The starting design is an 86-residue helical minibinder, set against a nucleotidyltransferase family protein from Gemmatimonadota. All structures and outcomes here are computed predictions, and real binding may differ.

Target sequence: MIAGLLLASGASRRFGSNKLVAPLGDRPVVRWSAEALASAVDETWIVVSAQSTDVRAALDGLAVRWVENPAAHEGMASSIRAGVAALSSDAEAVVITLGDQPTIDREVIHRVVSAWRRARAGRHAVVSAYADGRGHPVLFGAELFPALQRLEGDRGARELLVSLGEAVAVLDVAGDRPADVDTPEALAALARIVARIR

Starting binder: SPDVDVDKLSLNATLFFLRIAVGDLVPDEEELDRLLRGYRERRVRAKAAGDRAAFRRLKEDFLDALERASGGRSLDAVEDFFAAYA

A model of the two together, with the target as the first chain:
Amino acid sequence: MIAGLLLASGASRRFGSNKLVAPLGDRPVVRWSAEALASAVDETWIVVSAQSTDVRAALDGLAVRWVENPAAHEGMASSIRAGVAALSSDAEAVVITLGDQPTIDREVIHRVVSAWRRARAGRHAVVSAYADGRGHPVLFGAELFPALQRLEGDRGARELLVSLGEAVAVLDVAGDRPADVDTPEALAALARIVARIR
Amino acid sequence: SPDVDVDKLSLNATLFFLRIAVGDLVPDEEELDRLLRGYRERRVRAKAAGDRAAFRRLKEDFLDALERASGGRSLDAVEDFFAAYA
């Protein structure tokens, strides 16, 4: 069983409102991200802050499970810890994606799962390597869950991946990393194109 | 965003917007996924080869496949997207 973990608890400091529920076409930003992940994994977990009514409404009708992280302000590591602690005991791996990356490609999510299934040794991680650097999706095998539950700080799993060295499989992905929706300007750029094609 | 000879958007952005433009035209999710996967694969090859004719053929083949899958519904949104960005 492959679990998906969508990190949707980040602060929207530069956005002025909750960026994850801002409309992009006919769906909130976070719904694009969640649907892509849910299509490619067996169980989808959404990590949210304690005040999550708007994100829950944004994902209404989608078959997802919820993890509340009251420590979300501490950074991405706390959300990864909370999410991994909540996974079903039969989870063989977790795919981590970000709620503010609506353009993430579900085919790349399928490819990281496939790359992991072909890997020998059950302690592999898979990272997506784009033309402009490494990014999401990232997959961790279940033998790494204890290490994920010990993450600290605001850098997420980056230091863990560095320490694993050649135990990390690198999936080469054409194109650039999925864009973050971090500012009103970034969202407006995407929304302008959506308006032209609707 | 990077400067591209035949495509003004990154690949992930292109596929995201194509899914929006065609989503209502192809209600079968597996068929939609097949169409977009095929587009991704050929676009990667055409870009790697610098082959502008392959880009043109790709767009034409995608529109033909979409017309069959959509049952003859309007393709204006997809054509507008290709004219502006791809």

The binder's first helix lays Phe16, Phe17 and Ile20 on a largely nonpolar surface that includes target Trp32, Leu190, Ile193, Val194 and Ile197. Its fourth helix meets the same surface around target Ile193 and Ile197. Its second helix presents Glu29, Asp33, Arg37 and Arg40 to a charged stretch formed by target Asp105, Arg106, Glu107 and Arg111. Each candidate is made from, and compared with, the best design so far, called the reference.

What happens when E60Q removes a negative charge from the binder's third helix?

Result: The candidate ranks about level with the reference, and the swap is not kept. Neither glutamate nor glutamine holds a lasting contact with the target here. Binder Ser10 gains a contact with target Asp176, with no evident benefit.

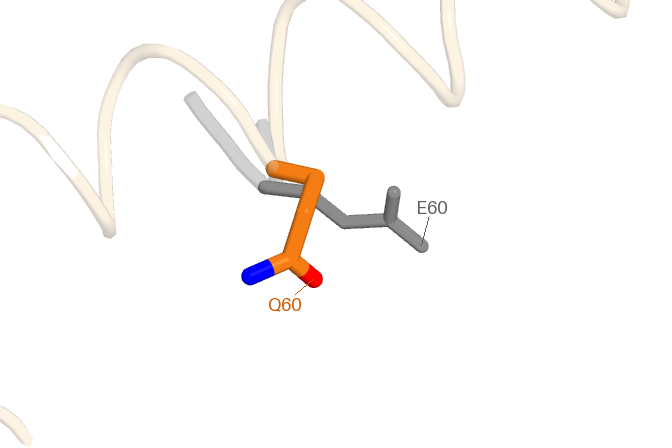
E60Q is shown with the old side chain gray and the new one orange; target residues, blue in the close-ups, are too distant to appear here. These views use one predicted model apiece and draw its polar contacts as dashes; the text follows the consensus of the predictions, so the two can differ.

How does the binder fare with R19I/E29P, which replaces a charged residue in each of its first two helices?

Result: It scores far below the reference and can no longer be placed reliably on the target. Binder Arg19 lies against target Arg106 in the reference, despite their like charges, while binder Glu29 forms a salt bridge with that same arginine. Proline cannot make this bridge and may disturb the helix, but either swap could be responsible.

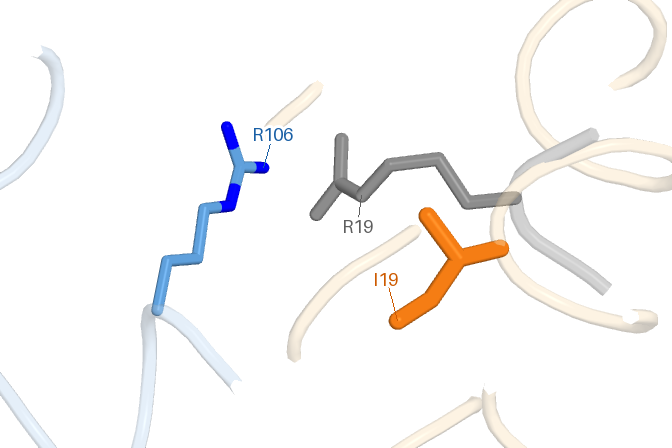
R19I is shown beside target Arg106.

What if the same isoleucine comes with a change in the binder's opening loop, as P2I/R19I?

Result: This candidate also ranks far lower, with no dependable placement. Binder Pro2 has no regular partner on the target, so suspicion falls on the shared swap, R19I. A short, branched side chain may be a poor substitute for arginine beside a charged surface, though neither candidate isolates it.

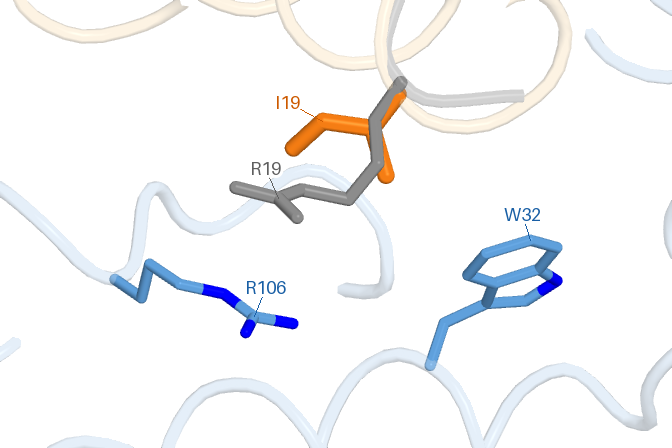
R19I, laid onto the earlier design's pose, appears with target Trp32 and Arg106.

Where does N12I/A77E, in the first and fourth helices, leave the design?

Result: It ranks far lower, and its position on the target becomes uncertain. In the reference, binder Asn12 hydrogen-bonds to the backbone of target Asp176, and binder Ala77 rests on target Ile197. Isoleucine has no polar group for that bond, and glutamate brings charge to a nonpolar contact. Either mismatch could explain the drop.

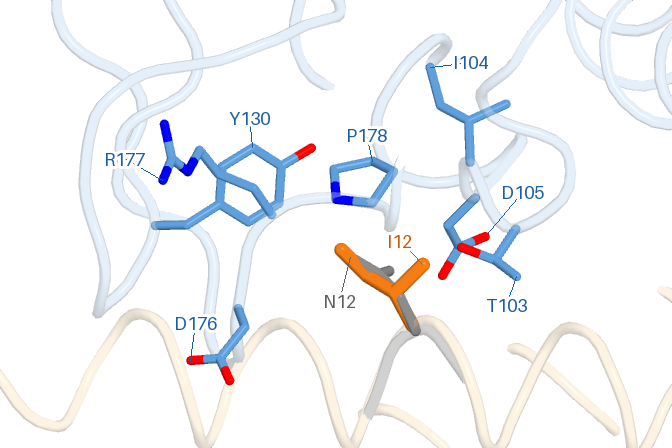
N12I is overlaid on the earlier design's pose, among target residues including Asp176, Arg177 and Pro178.

And what does serine do at position 12, with N12S alone?

Result: The candidate scores above the reference and takes its place. Where asparagine bonds to the backbone of target Asp176, Ser12 bonds to that residue through both its own backbone and its side chain, and also to the backbone of target Arg177. A short hydroxyl-bearing side chain seems to fit closely against this target loop.

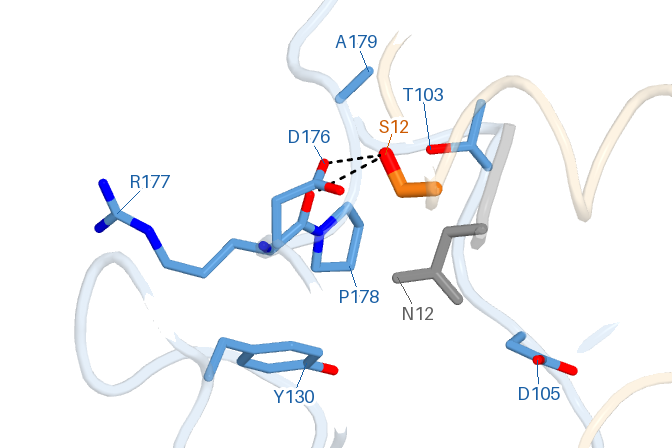
N12S is shown with nearby target residues, including Thr103, Asp176 and Arg177.

With Ser12 in place, what comes of putting aspartate in each of the first two helices, R19D/E29D?

Result: The pair ranks far lower, and no trustworthy arrangement of the complex emerges. Acids might seem natural partners for target Arg106, but in this reference binder Arg19 also forms a salt bridge with target Asp105, which aspartate would tend to repel. Shortening binder Glu29 may also strain its bridge to target Arg106. The two effects cannot be separated.

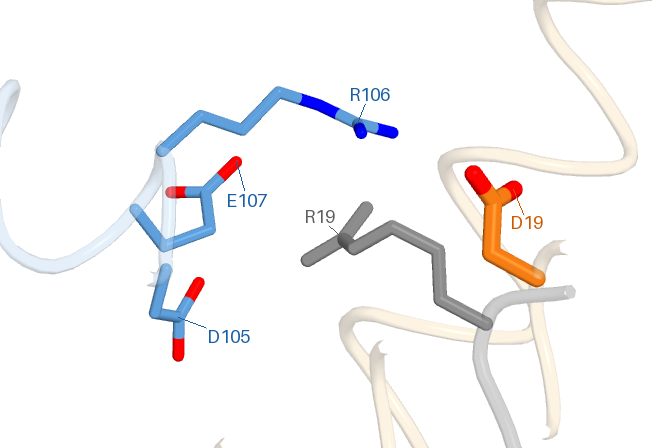
R19D appears with target Asp105, Arg106 and Glu107.

What follows when F17A takes an aromatic ring off the first helix?

Result: The design ranks higher and becomes the reference. Binder Phe17 lies across target Leu190, Ile193, Val194 and Ile197, whereas alanine only grazes the two isoleucines. Neighbouring binder Phe16 now reaches target Leu190 and Val194, although binder Phe81 loses target Ile193. Removing one ring may let the other settle better, so a residue with many contacts can still be worth replacing.

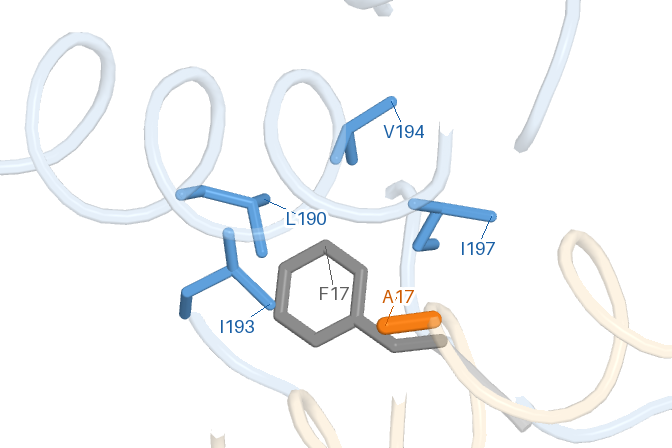
F17A faces target Leu190, Ile193, Val194 and Ile197.

How does the second helix take a rearrangement of its charges, D33T/R37E?

Result: The candidate scores far below the reference. Thr33 still touches target Glu107 but lacks aspartate's salt bridge to target Arg106, and binder Glu29 loses its bridge there too. Glu37 trades arginine's bridge to target Glu107 for one to target Arg111, while coming close to the like charge of target Asp105. The new pairing apparently cannot repay these combined costs.

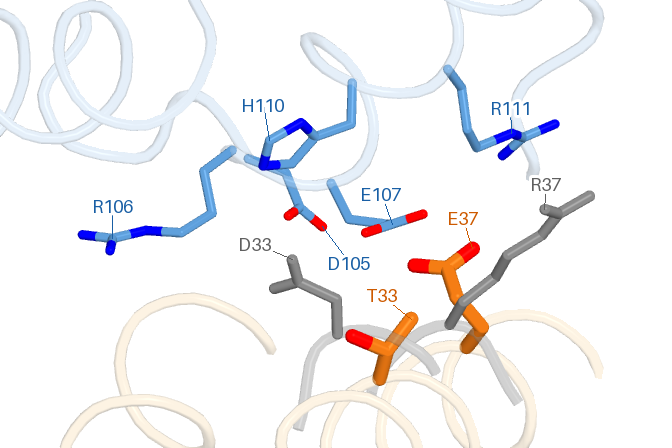
D33T/R37E is shown with target Asp105, Arg106, Glu107, His110 and Arg111.

What about a neutral, polar residue on that helix, with R37N alone?

Result: This too ranks far lower. Asparagine stays against target Glu107 but loses the salt bridge to it, along with the contact to target Arg111. Binder Asp33 also fits less closely against target Arg106. Arginine's reach and charge seem to be worth more than relief from its like-charged neighbour, target Arg111.

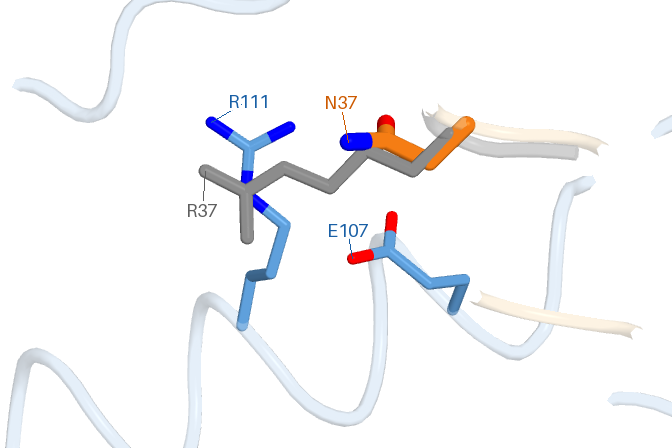
R37N sits beside target Glu107 and Arg111.

Further along the second helix, what difference does one extra carbon make in V44I?

Result: The design falls far below the reference. Both valine and isoleucine rest on target Ala174, but binder Arg40 loses its close fit against target Val173 and Ala174, as does binder Asp33 against target Arg106. The larger side chain may nudge the helix away, so that the cost appears at other positions.

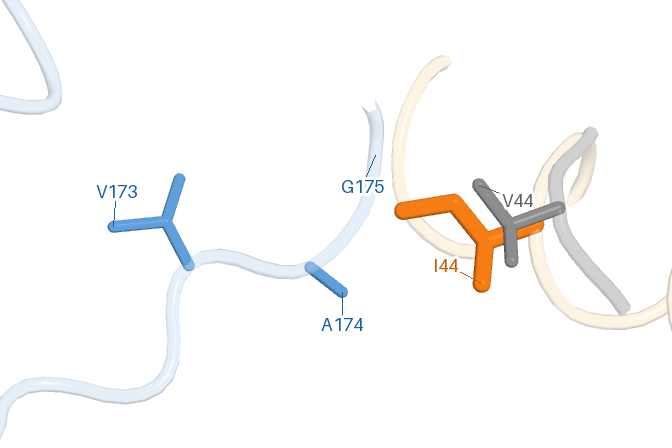
V44I is drawn with target Val173, Ala174 and Gly175.

How does Y85K, near the end of the fourth helix, compare?

Result: It scores about the same, and the reference keeps tyrosine. Tyr85 leans on target Ile193, while lysine only brushes target Arg196. Binder Phe81 gains contacts with both, and the backbone of binder Ala84 hydrogen-bonds to target Arg196. Meanwhile, binder Phe16 loses target Leu190 and binder Ile20 loses target Ile197. Gains and losses appear to cancel.

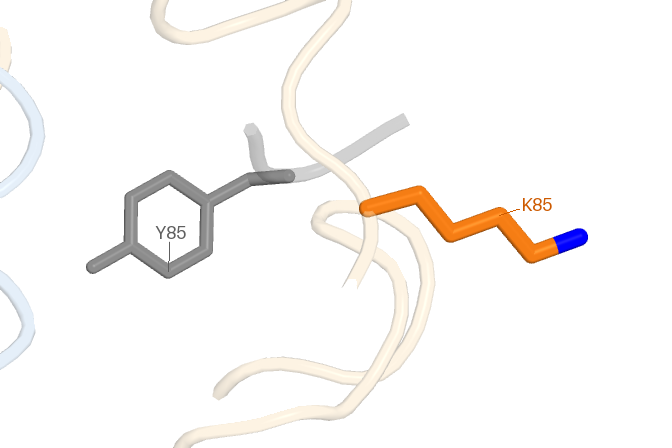
Y85K is shown with the old binder laid onto the new pose and no target residue near enough to draw.

What is the effect of A13V/E60Q, in the first and third helices?

Result: The candidate ranks higher, and both swaps pass into the reference. Binder Ala13 only skims target Thr103, Leu190 and Ile193, whereas valine sits firmly against Leu190, though binder Phe16 gives up target Val194. Position 60 still has no lasting contact. Since E60Q alone makes little difference in the starting design, valine's added nonpolar bulk is the likelier cause, although it is not tested alone.

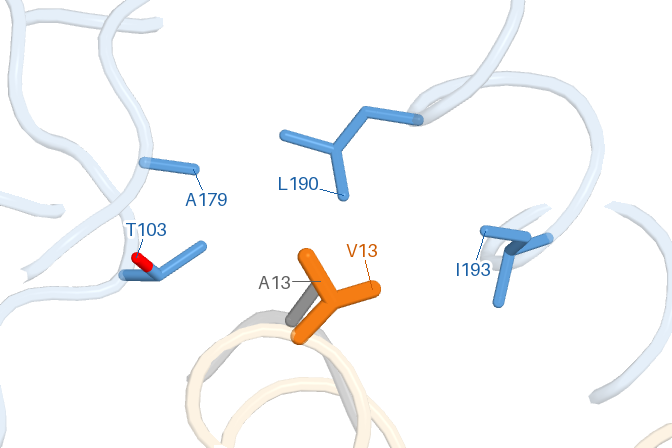
A13V appears among target Thr103, Ala179, Leu190 and Ile193.

What if a second-helix acid keeps its charge but grows longer, as in D33E?

Result: The design ranks far lower, with no reliable placement on the target. In the reference, binder Asp33 nestles against target Arg106 and Glu107 and forms a salt bridge with the arginine. Glutamate's extra length may misalign that bridge or bring its charge too near target Glu107, but there are no new contacts to confirm this.

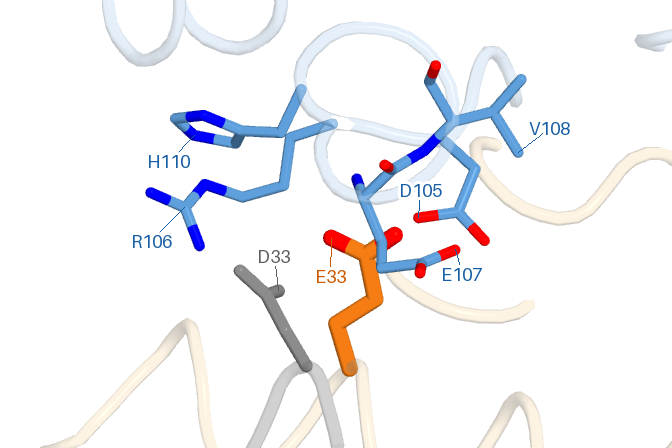
D33E is laid onto the earlier design's pose, near target residues including Arg106 and Glu107.

How does a charge reversal on the same helix, E41R, turn out?

Result: It scores below the reference. Binder Glu41 makes only glancing contact with target Ala174, and arginine finds no steady partner. The contacts do not explain the decline.

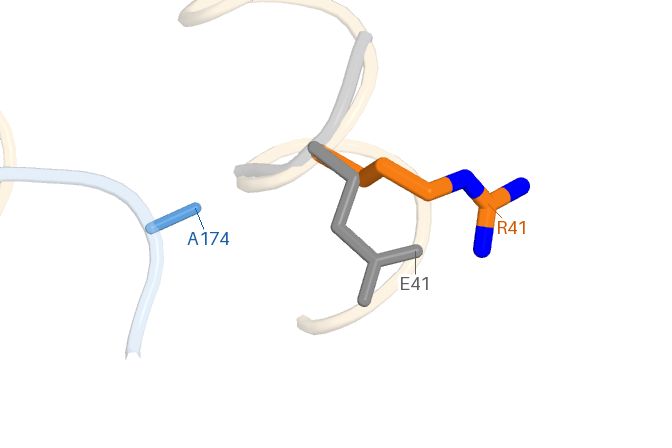
E41R is shown with target Ala174.

Back on the first helix, what does a smaller side chain do in I20A?

Result: The candidate ranks lower. Binder Ile20 spans target Trp32, Val194 and Ile197, while alanine reaches only the tryptophan. Binder Val13 picks up target Ile193 and binder Phe16 regains target Val194, but these additions apparently cannot replace isoleucine's cover of the nonpolar surface.

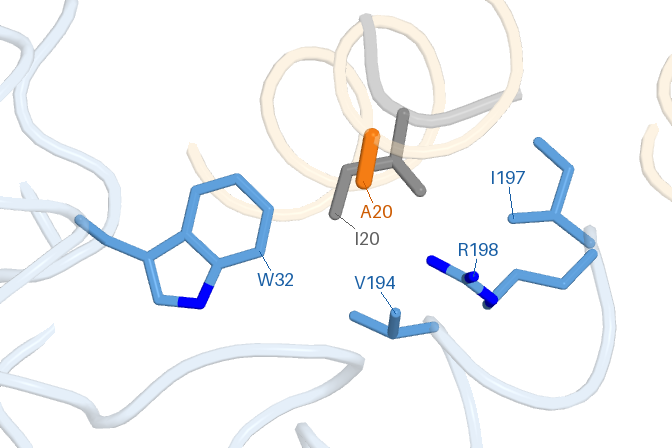
I20A faces target Trp32, Val194, Ile197 and Arg198.

What does R37E do when binder Asp33 is left in place?

Result: It scores far below the reference, so this swap is damaging by itself. Glu37 again bridges to target Arg111, at the price of arginine's bridge to target Glu107 and an approach to target Asp105. Binder Asp33 loses its snug contacts and now lies near the like charge of target Glu107. Too much negative charge probably gathers in one place.

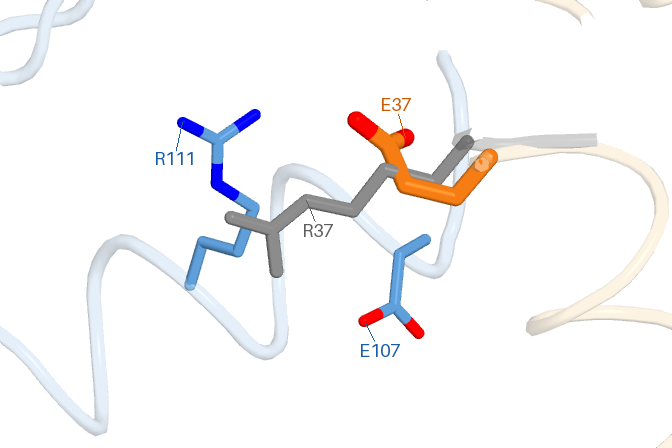
R37E is drawn with target Glu107 and Arg111.

And what if R37G removes that side chain altogether?

Result: The design ranks lower. Glycine scarcely reaches target Glu107 and cannot form a salt bridge, and binder Tyr85 loses target Ile193. Binder Glu41 gains a bridge to target Arg111, which may soften the loss. Glutamate, asparagine and glycine all forfeit the bridge to target Glu107, suggesting that it is central to arginine's value here.

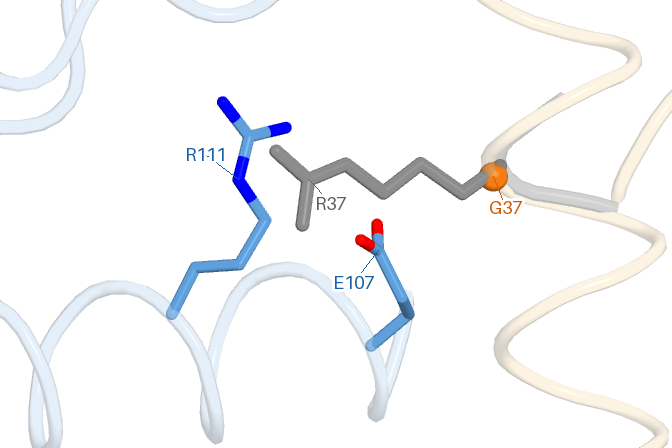
R37G appears beside target Glu107 and Arg111.

The best design overall carries N12S/A13V/F17A/E60Q. It ranks far higher than the starting design, and its interface is predicted with confidence.

Final binder: SPDVDVDKLSLSVTLFALRIAVGDLVPDEEELDRLLRGYRERRVRAKAAGDRAAFRRLKQDFLDALERASGGRSLDAVEDFFAAYA

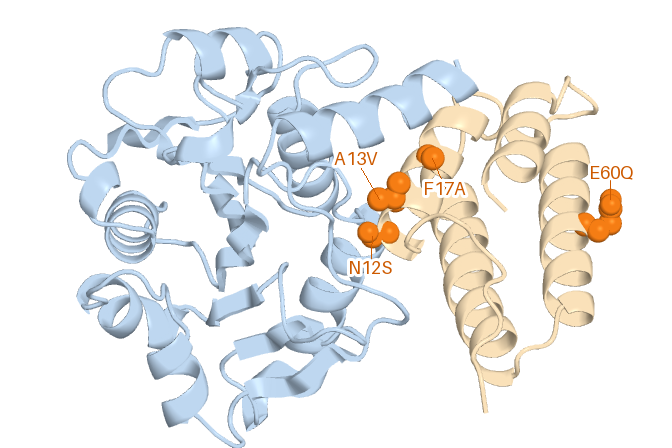
The whole final complex is shown with the target pale blue, the binder pale orange and the side chains that differ from the start as orange spheres.

What, then, does this target want from a binder? On its nonpolar surface, the predictions favor a first helix with aromatic Phe16, branched Val13 and Ile20, and a small residue at position 17. Binder Leu9, Phe81 and Tyr85 add contacts around target Ile193 and Ile197, though position 85 tolerates lysine. Beside target Asp176, they favor a small polar residue, Ser12, with binder residues 10 to 12 all hydrogen-bonding to that aspartate in the final model.

Along the charged stretch, the predictions favor matching both charge and length: binder Arg19 and Arg40 for target Asp105, binder Glu29 and Asp33 for target Arg106, and binder Arg37 for target Glu107, with compact Val44 against target Ala174. They argue against replacing binder Arg37, lengthening Asp33, enlarging Val44, shrinking Ile20 or reversing the charge of Glu41. Replacing binder Arg19 also looks unfavorable, although that evidence comes only from paired swaps.